The starting design was a nanobody of 119 residues directed against an anti-anti-sigma factor from Cytophagia. It sat mainly against a strand, a loop and a helix near the target's C-terminus, engaging them with all three complementarity-determining regions (CDRs) and part of its framework. Nothing was assayed: the structures and all effects on binding were predicted by a model.

Target sequence: MKFSIEKESLYTVFKLEEEKLDSTLSPELKSELVALQAQGVNNLILNLSATKYADSSGLSALLVGNRAYTENGGAFILSEVTAFVDKLLTISQLNNVLTVLATDEAAKDLILANSPEEEEE

Starting nanobody sequence: ELQLVESGGGLVQAGGSLTVSCAASGDVFRIRVMGWSRQAPGKERELVAEITSRDIIFYADTVKGRFTISRDNAKNTLYLQMNSLKPEDTAMYYCAAIRAVGRRFGRHWGQGTQVTVSG

Modelled complex:
């Protein structure tokens, strides 16, 4: 699985460098996202700019990642999602479950803006 | 509940200008990101512009230099100023917002406003 990673104190950017997110990748991606969370990464930005296609196995990996981070009090944000993947998220009604932002910079800003303030509701 | 209502769409000649607006009401506190997307007939919805609460702004390459996103926090209103309009800009324009809900984020969409560029 091709990827690059930018680790910072308050967030990690994981850029998937694979064109297809399908059953050939999904198990490895799930394992990496969970392992990073277990190593103390609390806020993850998954950059999908290289991913042109996905299937239901790929969506399952995104949902596993989302659960791993949000259920432990952190954030899981998709960035730079391509047209086909965005359509798939919308059709699957996952656009209300997963957080999608245009850029890594917007995702970093969202994490930093929300970190010093706990829940207010 | 958060409600988003777009307005200001219409018919405009190529080369013209138009501003569309999105009024937010209801649970407007903790809105963190707002943006505009558009969908032309037979095309996929595409992100046009996005602005964070700390003014990090994104524009799609197809509109950069022609469109300007801005917001008025006192009115809870998002704007898209569209200049040098082309027939290719014809689409339904949708407002979207992401707000913090506890430790999660929720995305909300408006109903859209039609922009039609003739010529």
């Amino acid at each position: 699985m091709k990827f690059s990673i930018e680790k910072e104190s308050l967030y990690t950017v994981f850029k998937l460098e694979e064109e297809k997110l399908d059953s050939t990748l999904s198990p490895e991606l799930k394992s990496e996202l969970v392992a990073l969370q277990a190593q103390g990464v609390n806020n993850l930005i998954l950059n999908l700019s290289a991913t042109k296609y996905a299937d239901s196995s790929g969506l399952s990996a995104l949902l596993v990642g989302n659960r791993a981070y949000t259920e432990n009090g952190g954030a899981f944000i998709l960035s730079e999602v391509t047209a086909f993947v965005d359509k798939l998220l919308t059709i699957s009604q996952l656009n209300n479950v997963l957080t999608v932002l245009a850029t890594d910079e917007a995702a970093k800003d969202l994490i930093l803006a929300n970190s010093p303030e706990e829940e207010e509701e | 509940e958060l409600q988003l209502v777009e307005s200001g769409g219409g018919l405009v000649q190529a080369g013209g200008s138009l501003t569309v607006s999105c009024a937010a009401s209801g649970d407007v506190f903790r809105i963190r990101v707002m943006g505009w997307s558009r969908q032309a007939p037979g095309k996929e919805r595409e992100l046009v512009a996005e602005i964070t609460s700390r003014d990090i702004i994104f524009y799609a390459d197809t509109v950069k230099g022609r469109f300007t996103i801005s917001r008025d926090n006192a009115k809870n209103t998002l704007y898209l100023q569209m200049n040098s309009l082309k027939p290719e800009d014809t689409a339904m324009y949708y407002c979207a917002a992401i707000r913090a809900v506890g430790r999660r984020f929720g995305r909300h969409w408006g109903q859209g406003t039609q922009v039609t560029v003739s010529g």

Residues are numbered sequentially along each chain, without an antibody scheme. In CDR2, Thr52, Arg54 and Ile56 gathered around Asp109 of the target helix, while Glu50 and Phe58 met the preceding target loop at Ala102 and Thr103. In CDR1, Arg32 and Val33 rested on the target's Leu110 and Leu101, respectively. CDR3 placed Arg103 against target Gly73, Phe105 between the strand and the helix, and Arg107 in a hydrogen bond with the backbone of target Val100. From the framework, Leu47 touched target Ala102 and Glu44 formed a salt bridge with target Lys87.

Each mutant was built on the best design so far, called the reference, and compared with it. The starting design was the first reference.

Phe105→Val in CDR3 was predicted to weaken binding to the target. The phenyl ring had spanned the target's Thr99 on the strand and Leu110 and Asn114 on the helix, whereas valine reached only Thr99. The binder's Arg32 gained contact with target Ala113, including a backbone hydrogen bond, but this did not compensate. Hydrophobic character alone was apparently insufficient without the size to bridge strand and helix, and phenylalanine was retained.

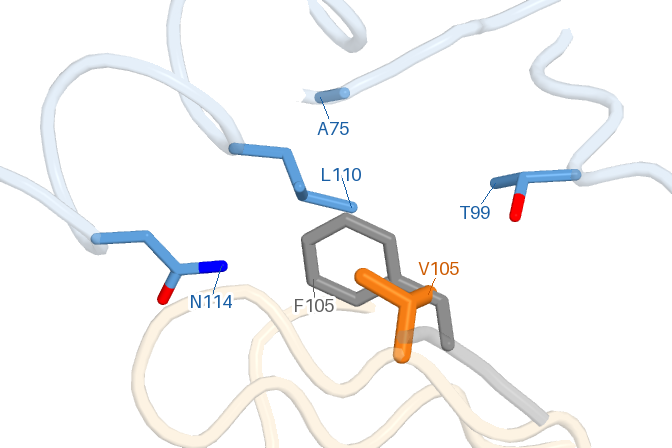
Phe105→Val, with the old side chain in gray, the new one in orange and target residues Ala75, Thr99, Leu110 and Asn114 in blue. Dashes in these pictures mark polar contacts in a single prediction; the text follows the consensus of the predictions, so the two can differ.

Owing to Arg54→Tyr in CDR2, the modelled complex weakened. Arginine had lain along the target helix against Asp109, Leu112 and Ala113. Tyrosine gave up Leu112, although it added a hydrogen bond to target Glu118 and another, through its backbone, to Asp109. These bonds may have been worth little in competition with water. The reference was unchanged.

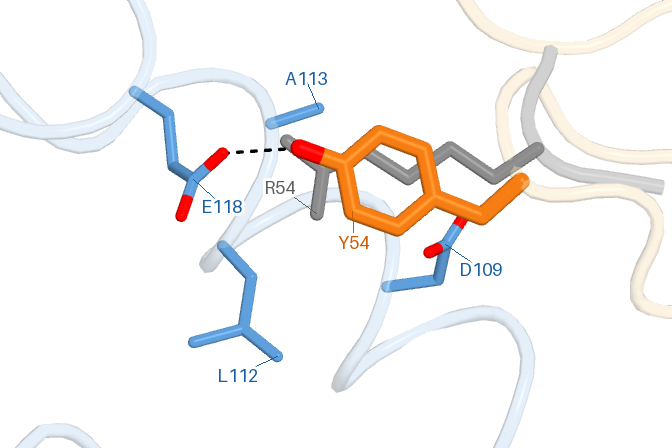
Arg54→Tyr beside target residues Asp109, Leu112, Ala113 and Glu118.

Our model estimated that Arg54→Met diminished binding. Methionine kept the contact with target Asp109 but lost Leu112 and Ala113. Like tyrosine, it removed both a positive charge near the aspartate and the contact with Leu112, so either might have mattered in this reference. Arginine stayed.

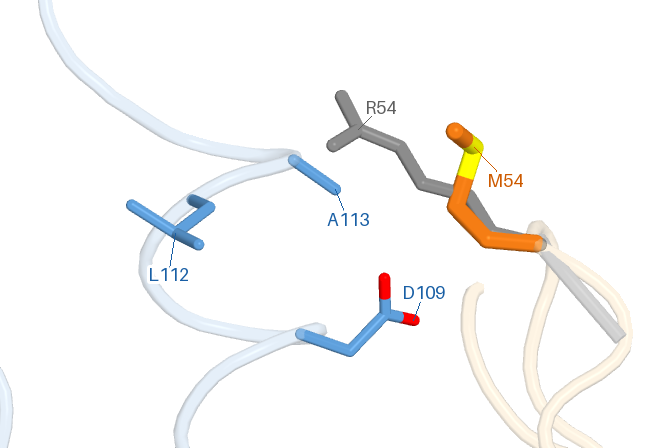
Arg54→Met beside target residues Asp109, Leu112 and Ala113.

The point to note about Arg107→Gln in CDR3 was that it left the predicted interaction essentially alone. The hydrogen bond to the backbone of target Val100 disappeared, and glutamine merely grazed target Asn95. That bond therefore seemed to contribute little on balance. The substitution was not carried forward.

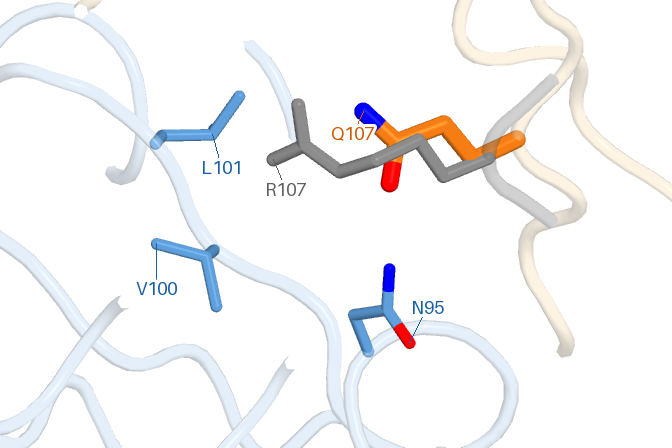
Arg107→Gln with target residues Asn95, Val100 and Leu101.

Ile56→Thr in CDR2 strengthened the computed binding. Isoleucine had pressed a hydrocarbon side chain against the acidic Glu105 and Asp109 of the target helix. Threonine, which is also β-branched, preserved the contact with Glu105 and formed a hydrogen bond to Asp109, while the binder's Arg32 came to touch target Ala113. A hydroxyl probably suited this charged surface better than a purely nonpolar group. The mutant became the reference.

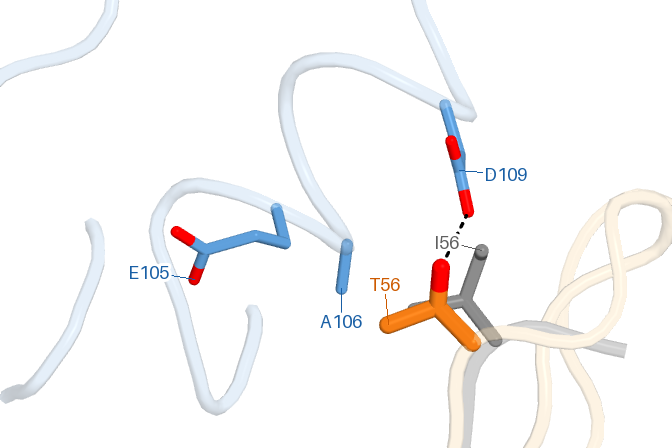
Ile56→Thr with target residues Glu105, Ala106 and Asp109.

As a result of Arg99→Thr in CDR3, the complex was predicted to strengthen. Neither side chain made a lasting contact with the target, so direct contacts did not explain the result. Nearby, the binder's Arg103 gained target Gly74, and its Phe105 gained the target strand residues Ala75 and Ile77 while leaving Asn114. The substitution may have allowed CDR3 to settle differently. It was carried forward together with Thr56.

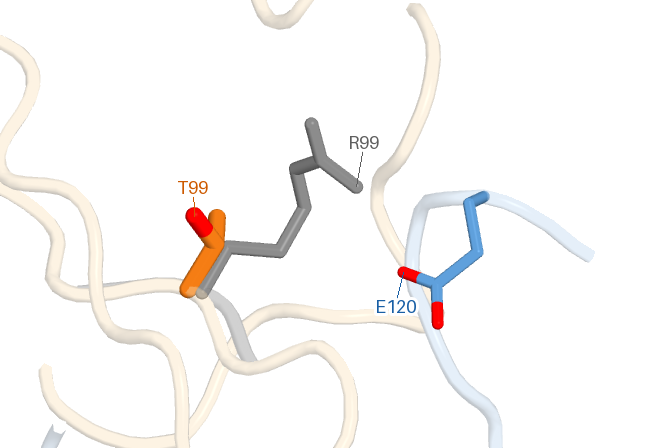
Arg99→Thr, shown with target residue Glu120.

By the model's estimate, Arg103→Leu in CDR3 boosted binding. In the reference, arginine lay against the target's Gly74 and Ala75 and donated a hydrogen bond to its Asn43. Leucine surrendered that bond, kept Gly74 and Ala75 and reached target Asn114; elsewhere, the binder's Glu50 settled against target Ala102. Glycine and alanine offer no countercharge to an arginine, which may be why an uncharged side chain served better. Leu103 joined Thr56 and Thr99 in the reference.

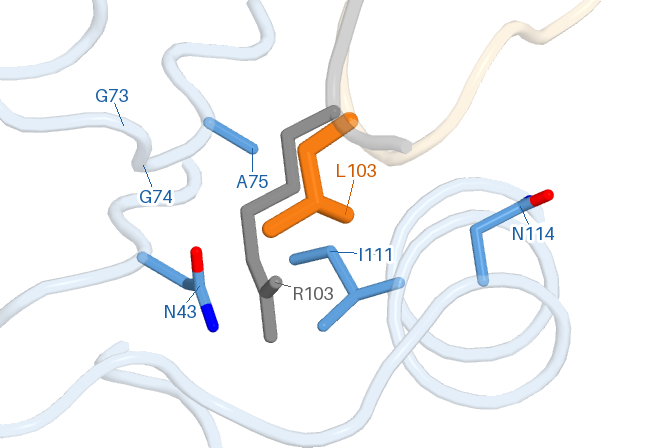
Arg103→Leu among target residues Asn43, Gly73, Gly74, Ala75, Ile111 and Asn114.

What mattered about Arg32→Trp in CDR1 was that it greatly weakened the predicted interaction. Arginine by now touched the target's Leu110 and Asn114 and formed a hydrogen bond with the latter. Tryptophan preserved all of this and added target Ala113, but the binder's Ile98 lost its contact with target Leu101. The rigid indole may have disturbed the surrounding fit, although the contacts hardly accounted for so large a loss. The mutant was set aside.

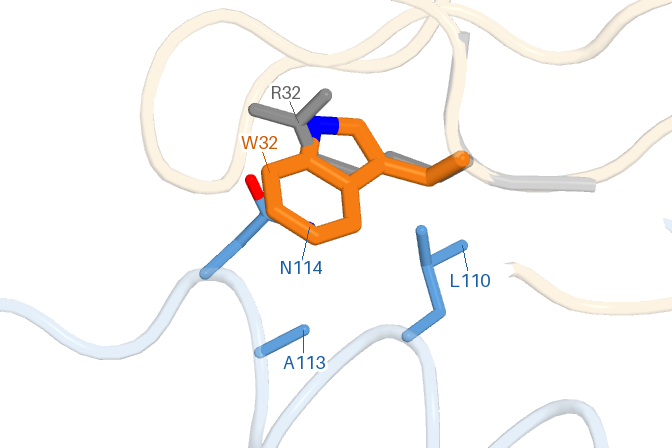
Arg32→Trp beside target residues Leu110, Ala113 and Asn114.

Thr52→Asn in CDR2 weakened binding in the model. Threonine had fitted against Ala106 and Asp109 of the target helix while forming a hydrogen bond to the aspartate. Asparagine kept the bond but lost the close packing, which suggested that threonine's shape mattered in addition to its polarity. The reference kept Thr52.

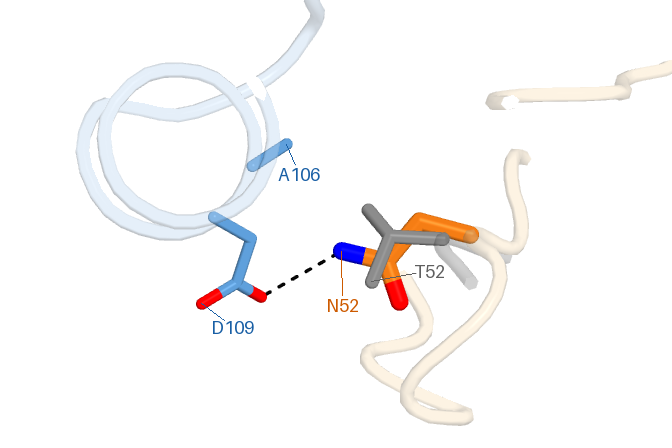
Thr52→Asn with target residues Ala106 and Asp109.

With Arg54→Asn, the modelled complex remained about as stable as before. In this reference, arginine no longer lay against target Leu112 and Ala113; it touched only Asp109, with which it formed a salt bridge. Asparagine maintained the contact without the ion pair, at no evident cost. Having no advantage, it was not adopted.

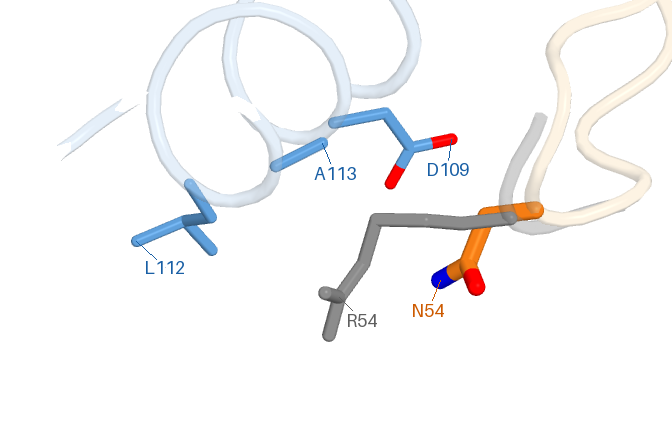
Arg54→Asn beside target residues Asp109, Leu112 and Ala113.

Our model estimated that Glu50→Trp in CDR2 sharply diminished binding. Glutamate had rested against Ala102 in the target loop and formed a hydrogen bond with its backbone. The mutant could not be placed reliably on the target, so no new contacts could be assigned. Plausibly the bulky indole both removed the backbone bond and crowded the loop. Glutamate was retained.

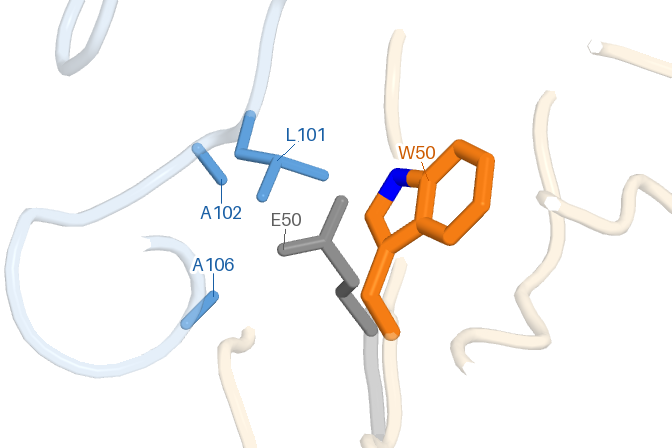
Glu50→Trp with target residues Leu101, Ala102 and Ala106.

The finding for Arg54→Leu was that it left the computed interaction much as it had been. Leucine touched target Asp109 but could not form the salt bridge. As with asparagine, the ion pair appeared dispensable, and here even a nonpolar replacement was tolerated. The reference stood.

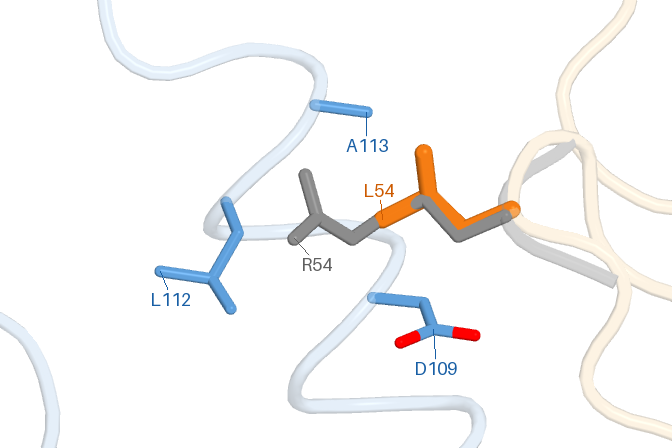
Arg54→Leu beside target residues Asp109, Leu112 and Ala113.

Arg32→Tyr was predicted to weaken binding severely. Like tryptophan, tyrosine retained the contacts with target Leu110 and Asn114, including the hydrogen bond, and added Ala113, so the contacts again offered little explanation. The shared result for both aromatic residues suggested that arginine's charge or flexibility was important near the end of the target helix. Arg32 remained.

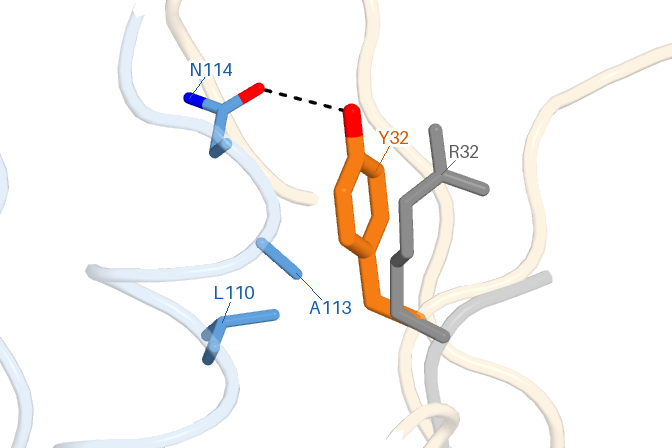
Arg32→Tyr beside target residues Leu110, Ala113 and Asn114.

After Leu103→Tyr, the complex was expected to hold about as well as before. Tyrosine covered the target's Gly74, Ala75 and Asn114, as leucine had, and extended to its Asn43 and Ile111, with a hydrogen bond to the Ile111 backbone. The site evidently had room for a larger uncharged residue, but the cost of desolvating the hydroxyl may have offset the wider contact. Leucine was kept.

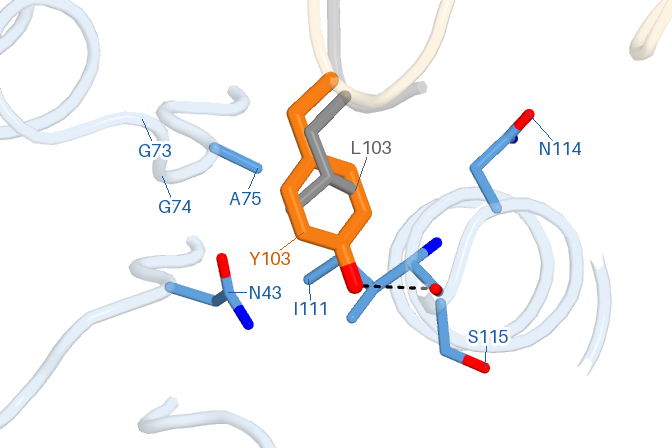
Leu103→Tyr among target residues including Asn43, Gly74, Ala75, Ile111 and Asn114.

The model indicated that Phe58→Tyr in CDR2 did not appreciably change binding. Either ring lay on Ala102 and Thr103 of the target loop, although in the mutant the binder's Glu50 no longer fitted closely against Ala102. The ring seemed to supply what this position offered, with no net benefit from the hydroxyl, and phenylalanine stayed.

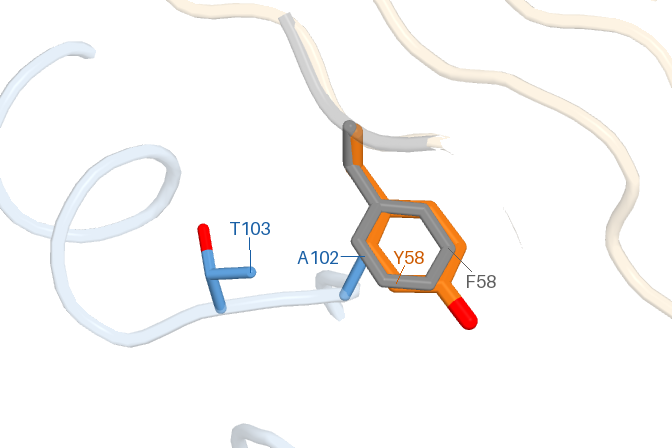
Phe58→Tyr with target residues Ala102 and Thr103.

The thing to know about Arg54→Glu was that it left the predicted interaction about the same. Glutamate still touched target Asp109, though a pair of like charges now replaced the salt bridge. Tolerance of a charge reversal implied that this side chain contributed little in the current reference, which was retained. The losses with tyrosine and methionine had arisen in the starting design, where arginine covered more of the helix and perhaps had more to lose.

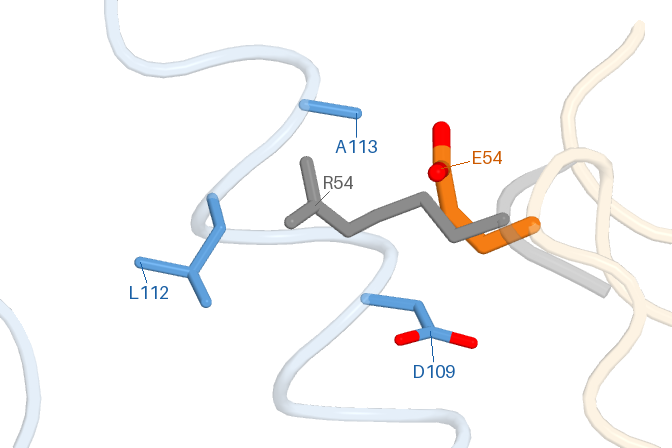
Arg54→Glu beside target residues Asp109, Leu112 and Ala113.

Ile98→Leu in CDR3 left the modelled binding practically unchanged. Isoleucine had touched target Leu101, whereas its isomer met target Thr99 and Leu110. One patch of largely nonpolar contact appeared to have been exchanged for another of similar worth, and the substitution was not taken up.

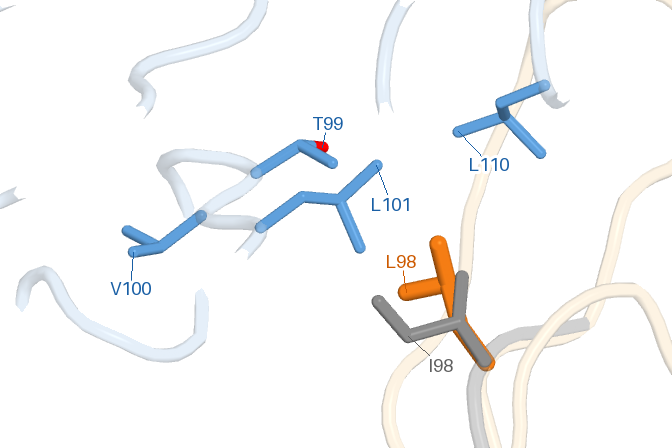
Ile98→Leu with target residues Thr99, Val100, Leu101 and Leu110.

The best design of the series carried Ile56→Thr, Arg99→Thr and Arg103→Leu. It was predicted to bind far better than the starting design, and its interface was modelled with confidence.

Final nanobody sequence: ELQLVESGGGLVQAGGSLTVSCAASGDVFRIRVMGWSRQAPGKERELVAEITSRDTIFYADTVKGRFTISRDNAKNTLYLQMNSLKPEDTAMYYCAAITAVGLRFGRHWGQGTQVTVSG

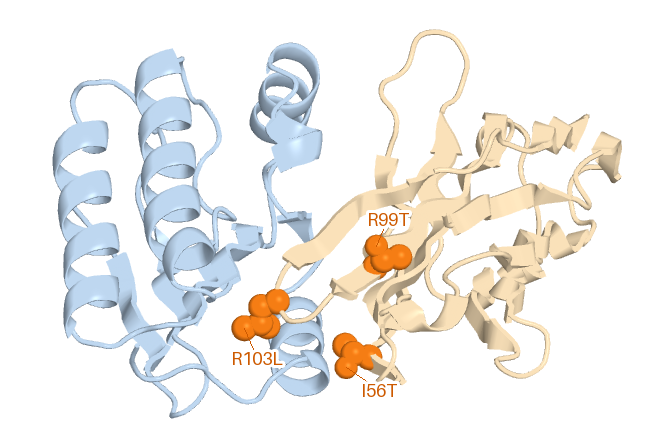
The whole final complex, with the target in pale blue, the binder in pale orange and the side chains that differ from the start as orange spheres.

Taken together, the predictions favored a binder that met the acidic part of the target helix with small hydroxyl-bearing side chains. Threonines at binder positions 52 and 56 each combined close packing with a hydrogen bond to target Asp109. On the less polar surface around the target's Ala75, Ile77, Thr99 and Leu110, they favored sizeable uncharged residues from CDR3: phenylalanine at 105, and leucine or tyrosine at 103. Threonine was preferred to arginine at binder position 99, probably for an indirect reason. The target loop at Ala102 was best met by the binder's Glu50, with either phenylalanine or tyrosine at 58, and the target's Leu110 and Asn114 by the binder's Arg32.

The substitutions to avoid, by these predictions, were above all an aromatic residue at binder position 32 or tryptophan at 50, followed by valine at 105 and asparagine at 52. Position 54 disfavored tyrosine and methionine in the starting design but accepted polar, nonpolar and acidic residues in the final one, and positions 98 and 107 each tolerated the replacement tried. Additional contacts or hydrogen bonds did not by themselves improve predicted binding; the size and polarity of a side chain, set against the surface it faced, appeared to be the better guide.